# Fitting an antibody to the KH domain of ribosomal protein uS3

A surface that mixes hydrophobic side chains, an exposed strand edge and charged loops poses three chemical problems: covering the nonpolar patches, satisfying backbone hydrogen bonds and accommodating the charges. Here that surface belongs to the KH type-2 domain of small ribosomal subunit protein uS3 from Bradyrhizobium diazoefficiens. All structures and outcomes below come from computed models of the complex, not from measurement.

Target sequence: IREILHKELKQAAVARIVIERPHKKCRVTIHSARPGVVIGKKGADIDKLRKRVADITSSDVVINIVEIR

Starting antibody Fv: VH: QVQLQESGPGLVKPSETLSLTCTVSGGSISDYQLTWIRQPPGKGLEWIGYIIYSRIFLYNPSLKSRVTISVDTSKSQFSLKLSSVTAADTAVYYCATDDDDEDSDYYVLDVWGHGTTVTVSS VL: DIQMTQSPSSVSASVGDRVTITCRASQGDEEEFAWYQQKPGKAPKLLIYAADNLDSGVPSRFSGSGSGTDFTLTISSLQPEDFATYYCQQYRDARTTFGQGTKVEIK

The two are predicted to dock like this:
């Protein structure tokens, strides 16, 4: 999971990724200086990535994006 | 035609948690970017945060440690919680979205609720 | 953070006057700008999106222009119902910053 997220978010100035795996759920927190690049146009890019993680983990995935300075 | 309406208590005591709900009608809540915005008396607009497709959250960094946005798809409700409030949190609170035209390329806010006034006072 | 600076902060004008409001972003090379009108006690109303596109039902006396970091809202012939506060918004990829507002008062 972590490797996929870092690979796909290489250009998004990501400082930290926190992954929590409660029962049948996956919460991904992405700390980025450029949250707009992480989200992409209308959120399509990040939702595509969310779905990919959901397929791999067989879990419902929620993504929190935290802007850092 | 999506429609939004804010609800919640108008008076909150300092240090407590402000809790507001936005009810979404005329569309599926999972299809939208849903945004909270506030406006202190006599001042400009401040973005609080939003949720996209019920699963992707972004918060204003000036508020990030105090803000929680949540969704209840079964009730078509989108909620704001703001902890540890002070007088500076007194404002009119709006929920807003872009209408669900799939070909819209922009995060403009063309549908707004009527706003709800929250006063933080002893 | 992107800072949005509107100018002027207020303007007093007569019916029929041409009014120009400007907005400058501290960064940006995109046309992801919108303009909103807000009347007292009401929610903001979208006027213009993508710098120069009028929203449905907005009178043709409103126009937007500009690119990069400098954007302009023009009211070609001010009407009594145009008394309001106007806000610009930068919204690149759902990051949203509003200008501080310009109050338009009718003499």
């Amino acid at each position: 999971i972590r490797e996929i997220l870092h690979k796909e978010l290489k250009q998004a100035a990501v400082a930290r990724i926190v992954i929590e795996r409660p029962h049948k759920k996956c919460r991904v927190t992405i700390h980025s200086a450029r949250p707009g690049v992480v989200i992409g146009k209308k959120g399509a890019d990040i939702d595509k990535l969310r779905k990919r993680v959901a397929d791999i983990t067989s879990s419902d995935v929620v993504i929190n994006i935290v802007e850092i300075r | 035609q999506v429609q939004l309406q804010e609800s919640g208590p108008g008076l909150v005591k300092p240090s407590e948690t402000l809790s507001l709900t936005c009810t979404v009608s005329g569309g599926s809540i999972s299809d939208y970017q849903l945004t909270w915005i506030r406006q202190p008396p006599g001042k400009g607009l401040e973005w609080i945060g939003y949720i996209i497709y019920s699963r992707i959250f972004l918060y204003n960094p000036s508020l990030k440690s105090r803000v929680t946005i949540s969704v209840d798809t079964s009730k078509s409700q989108f909620s704001l919680k703001l902890s540890s409030v002070t007088a500076a949190d007194t404002a009119v609170y709006y929920c807003a979205t872009d209408d669900d035209d799939e070909d819209s390329d922009y995060y403009v806010l063309d549908v707004w609720g009527h706003g709800t006034t929250v006063t933080v006072s002893s | 953070d992107i800072q949005m600076t509107q100018s002027p902060s207020s303007v007093s004008a007569s019916v029929g006057d041409r009014v120009t409001i400007t907005c400058r972003a501290s960064q940006g090379d995109e046309e992801e700008f919108a303009w909103y009108q807000q009347k007292p006690g009401k929610a903001p109303k979208l006027l213009i999106y993508a710098a120069d596109n009028l929203d449905s039902g907005v009178p043709s006396r409103f126009s937007g222009s500009g690119s990069g970091t400098d954007f302009t809202l023009t009211i070609s012939s001010l009407q009594p119902e145009d008394f309001a506060t106007y806000y610009c918004q930068q919204y690149r990829d759902a990051r949203t910053t509003f200008g501080q507002g310009t109050k338009v008062e009718i003499k």

Numbering runs sequentially along each chain, without an antibody numbering scheme. At the start, heavy-chain CDR-H2 pairs with the target strand at I63 and I65, while CDR-H3 meets the target loop from K41 to G43.

## Round 1

The edit is heavy-chain D to L at position 105, where the aspartate lies against target K41 and forms a salt bridge with it. Predicted affinity falls, and the starting design remains the running best. The variant cannot be placed reliably, plausibly because leucine offers the lysine no opposite charge.

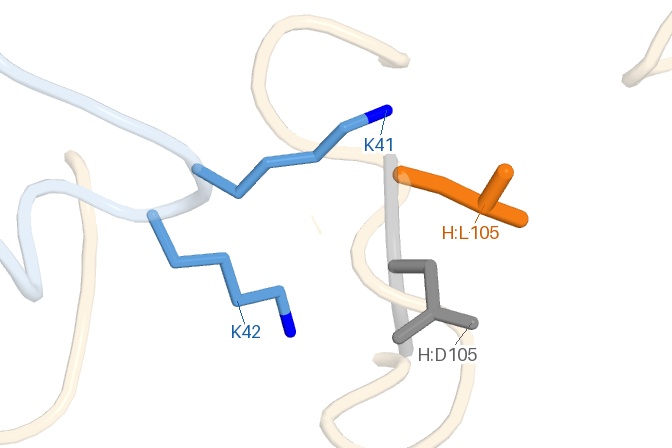
Heavy-chain D to L at position 105, with the old side chain gray, the new one orange, and target K41 and K42 blue. The close-ups each come from a single predicted structure, whose polar contacts are dashed; some don't hold up in repeat predictions, and the text doesn't count them.

## Round 2

Heavy-chain V to A at position 108 trims a residue with no stable target contact. Predicted affinity holds about level, so the edit is dropped. Alanine also lacks a steady partner, which probably explains the indifference.

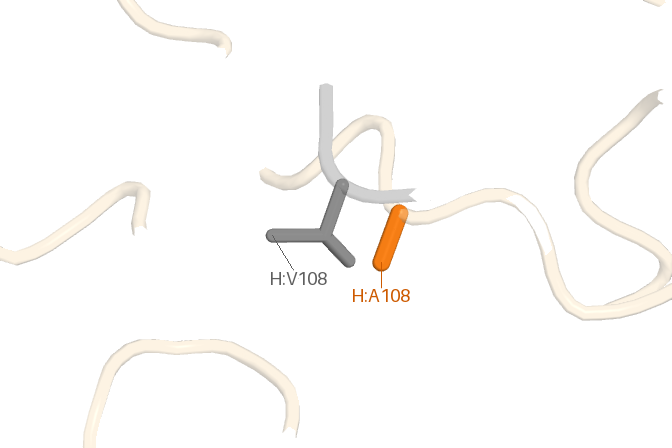
Heavy-chain V to A at position 108, with no target residue near enough to show.

## Round 3

Two heavy-chain edits come together: D to E at position 105 and Y to D at position 107. D105 pairs with target K41; Y107 rests on target K42 and hydrogen-bonds to the backbone of K42 and G43. The predicted effect is neutral, and neither is kept. E105 preserves the salt bridge while D107 only grazes K42, suggesting that the tyrosine's hydrogen bonds are dispensable.

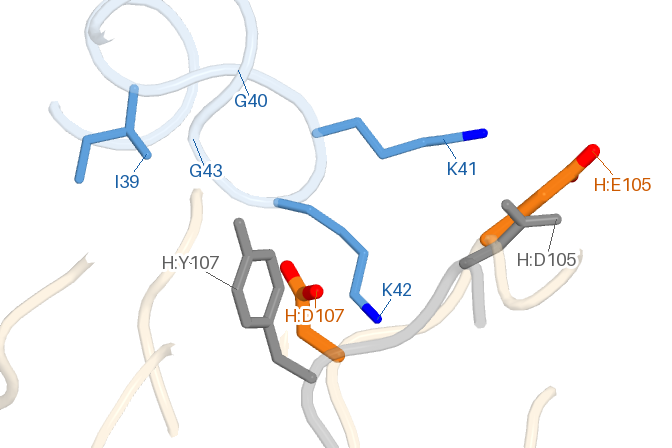
Heavy-chain D to E at position 105 and Y to D at position 107, beside target I39 through G43.

## Round 4

Heavy-chain Y to I at position 59 replaces a residue that just brushes target I65. The modelled interface is about as good as before, and the running best stands. Isoleucine's contact is equally faint, so this position seems peripheral.

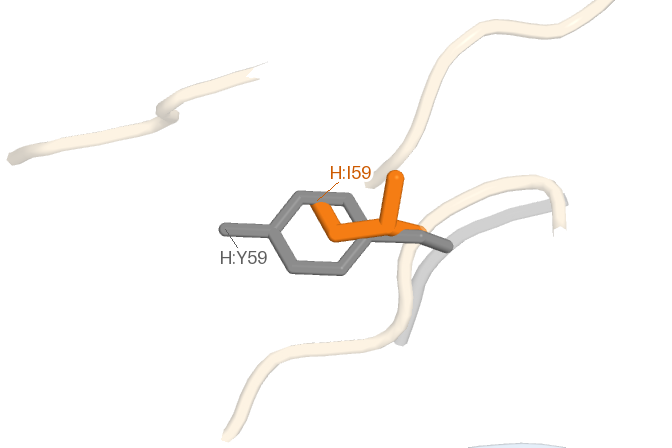
Heavy-chain Y to I at position 59, with no target residue in drawing range.

## Round 5

The heavy-chain edits are R to L at position 55 and F to N at position 57. R55 lies against target R50, forms a salt bridge with D60 and pairs backbones with I63. F57 covers target V62 and pairs backbones with I63 and I65. Predicted affinity falls sharply, and both are discarded. No dependable pose emerges. Losing a charge pair and a nonpolar cover may destabilize the strand pairing, though the two effects cannot be separated.

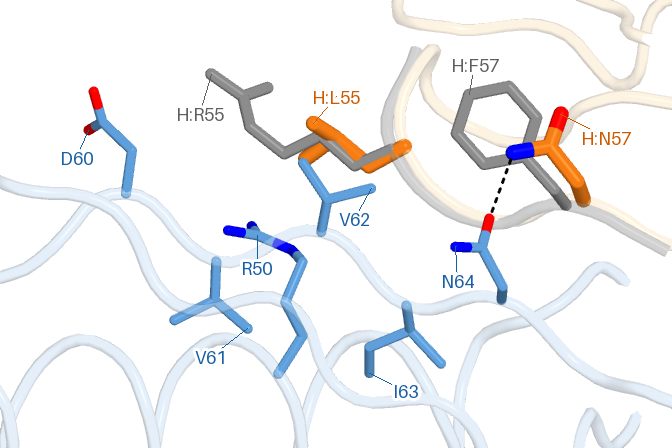
Heavy-chain R to L at position 55 and F to N at position 57, with target R50 and D60 through N64.

## Round 6

Heavy-chain Y to R at position 107 accompanies light-chain D to Y at position 93. Y107 engages target K42 and G43, while D93 skims target G36. Predicted binding hardly changes, and neither edit carries forward. Both new residues lack steady contacts, but light-chain A94 gains target P35 and light-chain D1 no longer sits near the like-charged target E67, which may offset the losses.

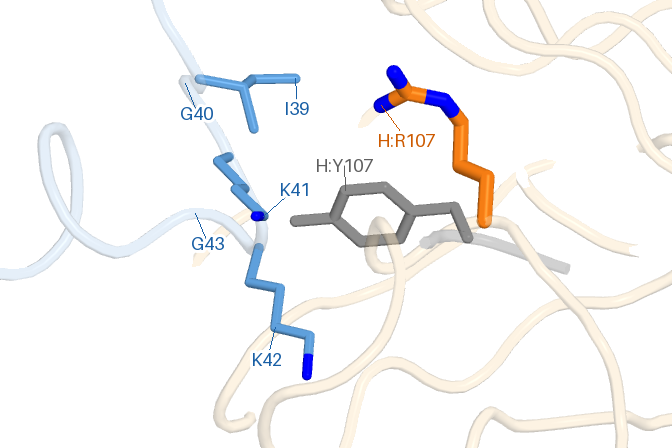
Heavy-chain Y to R at position 107, beside target I39 through G43.

## Round 7

Heavy-chain D to E at position 98 lengthens an acid paired with target K42. The modelled interface neither improves nor deteriorates appreciably, so D98 stays. The salt bridge disappears, along with some contacts of heavy-chain D105 and Y107. In possible compensation, heavy-chain Y106 meets target K42 and light-chain D93 pairs with target R34.

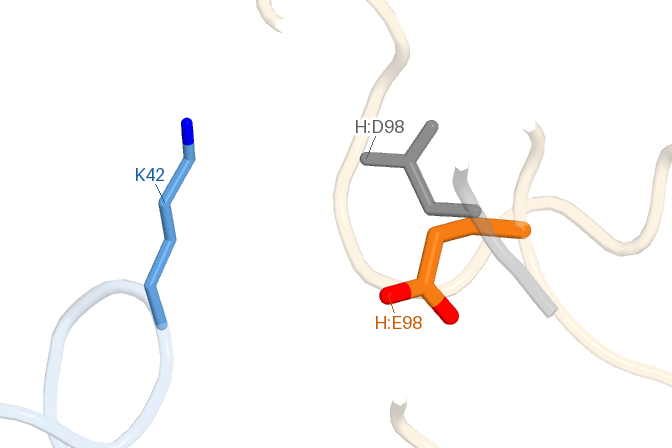
Heavy-chain D to E at position 98, with target K42.

## Round 8

This round combines heavy-chain Y to S at position 50 and D to Y at position 105. Y50 rests on target I39, and D105 pairs with target K41. The predicted effect is strongly negative, and both are dropped. The complex has no trustworthy pose; losing the hydrophobic contact, the salt bridge or both could be responsible.

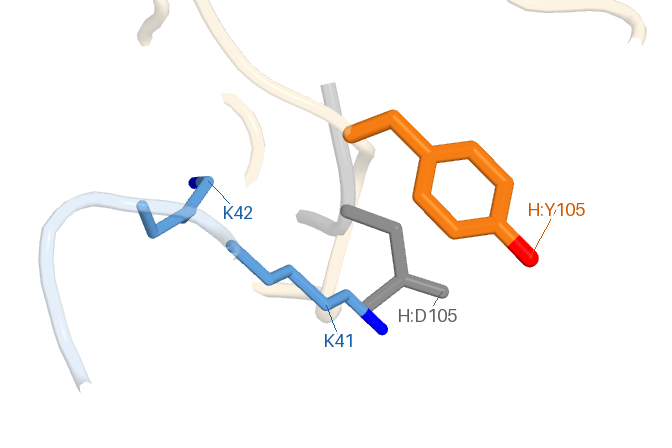
Heavy-chain D to Y at position 105, near target K41 and K42.

## Round 9

Heavy-chain S to G at position 54 alters a CDR-H2 residue without a stable target contact. The modelled interface improves, giving a new running best. Glycine makes no steady contact either, but light-chain D93 gains packing and a salt bridge with target R34, and light-chain D1 is no longer close to target E67. Glycine's backbone freedom may let the antibody settle differently, although local contacts do not explain the gain.

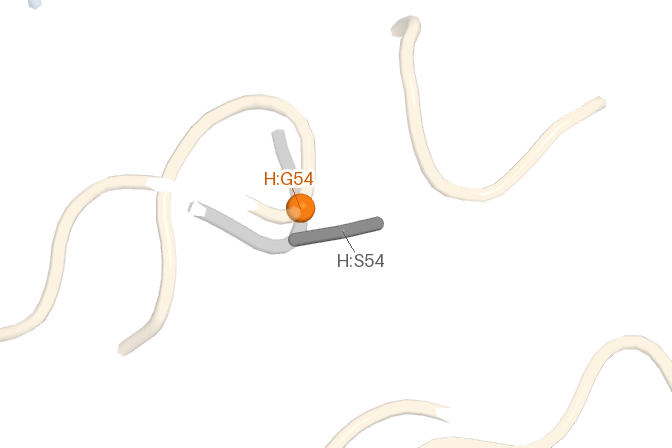
Heavy-chain S to G at position 54, with no target residue close enough to appear.

## Round 10

The edit is heavy-chain Y to W at position 107, where tyrosine contacts target K42 and the backbone of K42 and G43. Predicted affinity rises, and W107 joins the running best. It lies against K42 without those backbone hydrogen bonds, while heavy-chain I52 loses target G43. Since earlier replacements were tolerated, the larger ring probably supplies a bonus, perhaps by covering more of the lysine's hydrocarbon stem.

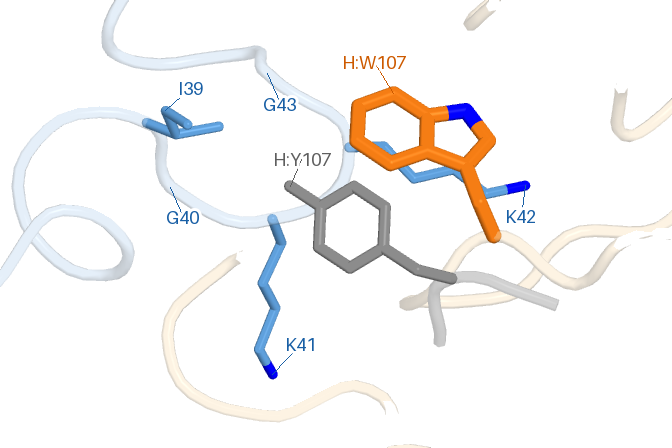
Heavy-chain Y to W at position 107, beside target I39 through G43.

## Round 11

Heavy-chain S to Y at position 104 comes with light-chain D to W at position 93. S104 makes a backbone hydrogen bond with target K42; D93 touches target R34 and P35 and hydrogen-bonds to the G36 backbone. The pair is predicted to diminish binding and is set aside. Y104 scarcely reaches K42, while W93 lies against target G36, V37 and K41. Other contacts form with target I39 and K42, but apparently cannot repay the interactions lost.

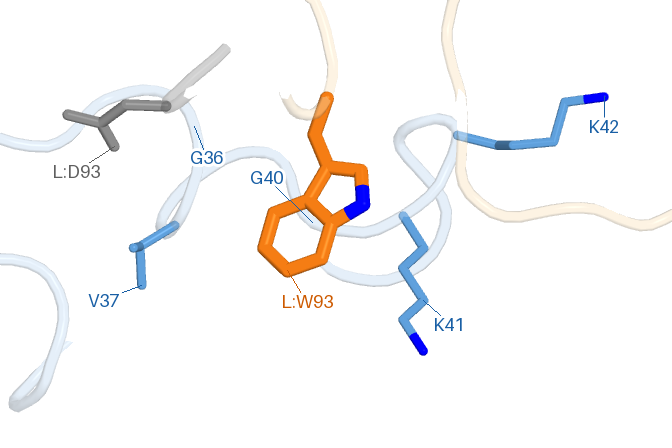
Light-chain D to W at position 93 near target G36, V37 and K41, with the old binder overlaid on the new pose.

## Round 12

Heavy-chain D to E at position 105 returns, with light-chain A to G at position 94. D105 pairs with target K41, and A94 touches target P35. Together they are predicted to boost binding, and both enter the running best. E105 keeps the salt bridge, and G94 grazes target G36 and I39. Heavy-chain Y50, I56 and L58 gain contacts with target I39, I65 and P35, respectively. Closer hydrophobic seating may explain the gain, but neither edit can be credited alone.

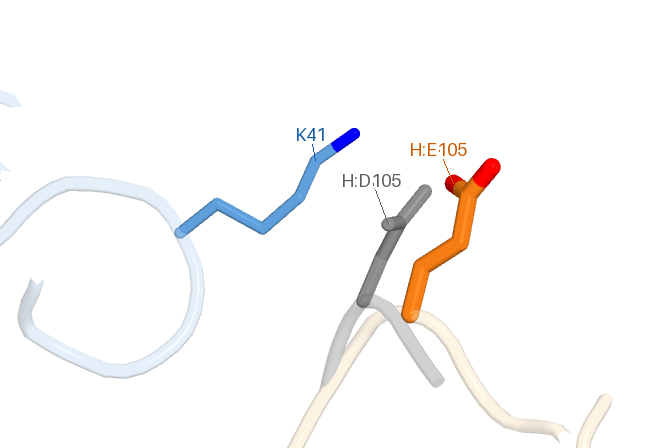
Heavy-chain D to E at position 105, with target K41.

## Round 13

Heavy-chain R to P at position 55 replaces the residue contacting target R50, D60 and I63. The modelled interface deteriorates severely, so R55 stays. No reliable pose is found. Proline lacks both a positive charge and a backbone NH, and its ring restricts the backbone, all of which could disrupt this strand edge.

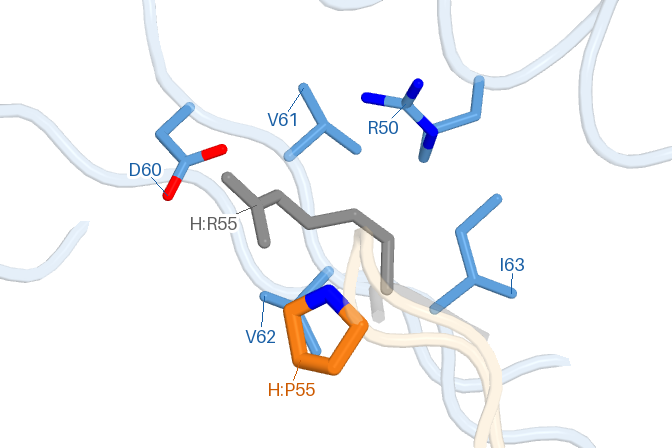
Heavy-chain R to P at position 55, overlaid on the earlier pose beside target R50 and D60 through I63.

## Round 14

The heavy-chain edits are F to L at position 57 and S to I at position 104. F57 covers target V62 along the paired strand, and S104 hydrogen-bonds to target K42. Predicted affinity falls steeply, and neither is retained. L57 keeps the backbone bonds but loses V62, I104 only brushes K42, and nearby hydrophobic contacts thin out. Either edit could contribute.

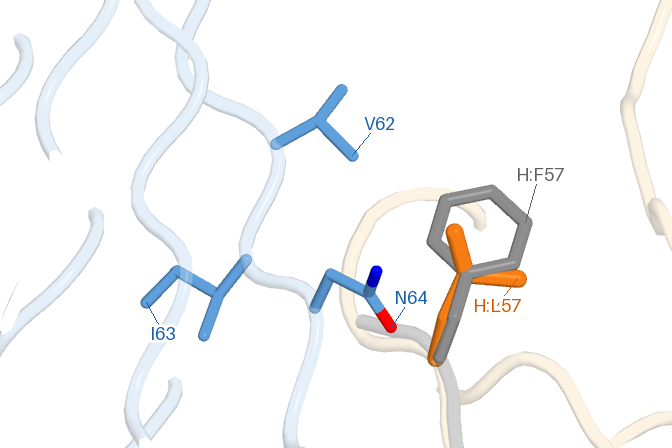
Heavy-chain F to L at position 57, with target V62, I63 and N64.

## Round 15

Heavy-chain F to I at position 57 changes only the residue covering target V62. The predicted effect is strongly negative, and F57 remains. Backbone pairing survives, but the V62 contact goes, and heavy-chain I56 loses target R50, I63 and I65. In agreement with the asparagine and leucine variants, this suggests that the aromatic ring provides a fit that smaller side chains cannot.

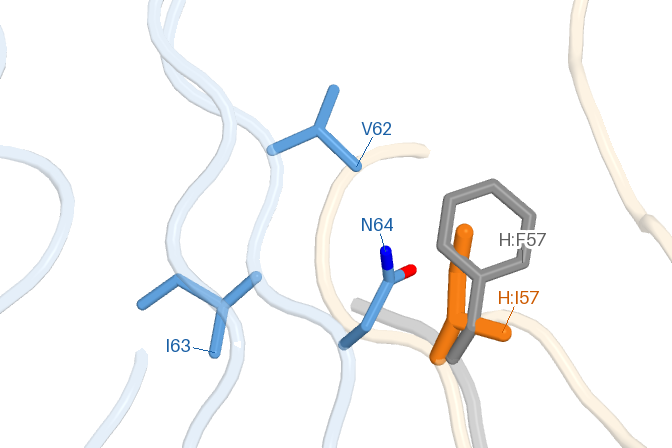
Heavy-chain F to I at position 57, with target V62, I63 and N64.

## Round 16

Light-chain G to N at position 94 adds a side chain where glycine lightly touches target G36 and I39. The modelled interface deteriorates, so glycine stays. N94 contacts I39 and hydrogen-bonds to the target backbone at G36 and G40. However, heavy-chain I56 loses target R50 and I65, and heavy-chain P61 loses target E67. The added bulk may tilt the heavy chain away.

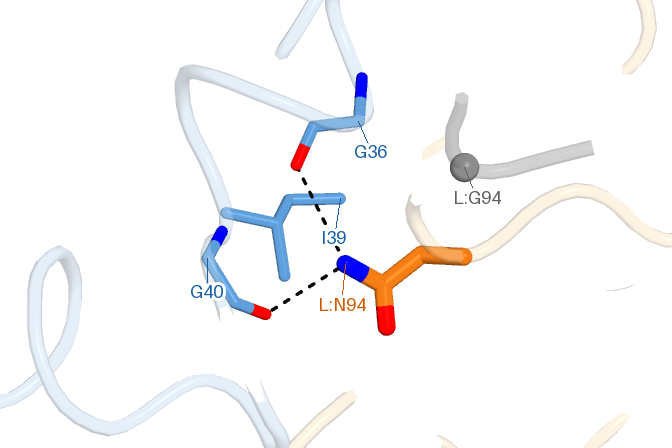
Light-chain G to N at position 94, with target G36, I39 and G40.

## Round 17

Light-chain R to G at position 95 removes a positive charge close to target R69. Predicted affinity falls, and the running best is unchanged. G95 has no steady contact, heavy-chain Y50 and I52 lose target I39, and heavy-chain I56 loses target I65. Despite the apparent repulsion, arginine may support the loop's shape or favor target E67, its partner in the starting design.

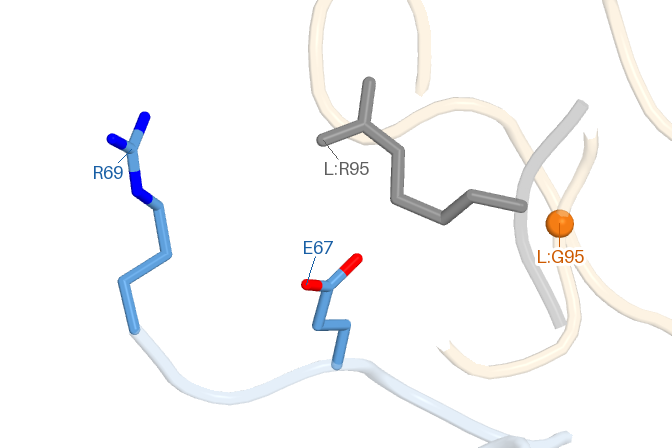
Light-chain R to G at position 95, with target E67 and R69.

## What this target wants from a binder

The overall best is the design from round 12, with a confidently modelled interface and predicted binding far better than the start. It carries heavy-chain S to G at position 54, D to E at position 105 and Y to W at position 107, plus light-chain A to G at position 94.

Final sequence: VH: QVQLQESGPGLVKPSETLSLTCTVSGGSISDYQLTWIRQPPGKGLEWIGYIIYGRIFLYNPSLKSRVTISVDTSKSQFSLKLSSVTAADTAVYYCATDDDDEDSEYWVLDVWGHGTTVTVSS VL: DIQMTQSPSSVSASVGDRVTITCRASQGDEEEFAWYQQKPGKAPKLLIYAADNLDSGVPSRFSGSGSGTDFTLTISSLQPEDFATYYCQQYRDGRTTFGQGTKVEIK

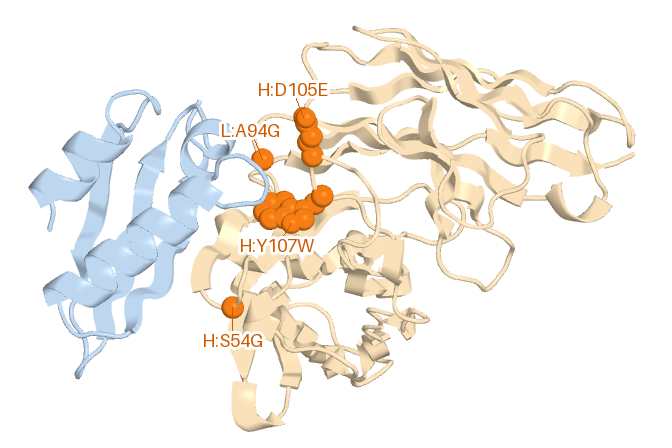
The whole final complex, with the target pale blue, the binder pale orange and side chains that differ from the start as orange spheres.

The predictions favor an interface built on heavy-chain positions 55 to 58, paired with the target backbone at I63 and I65. They favor arginine at 55 to reach target D60 and phenylalanine at 57 to cover target V62. Around these, heavy-chain Y50, I52, I56 and L58 cover the nonpolar surface of target P35, I39, I46 and I65.

At the target's lysine loop, the models prefer an acid at heavy-chain 105 for K41 and tryptophan at heavy-chain 107 against K42. Glycine appears to suit heavy-chain 54 and light-chain 94, with light-chain D93 retained opposite target R34 and light-chain R95 left in place.

The predictions argue against proline in the paired strand, aliphatic substitutes for heavy-chain F57, uncharged residues at heavy-chain 105 and added bulk at light-chain 94. New local contacts can come at the cost of packing elsewhere, so each edit is best judged across the whole interface.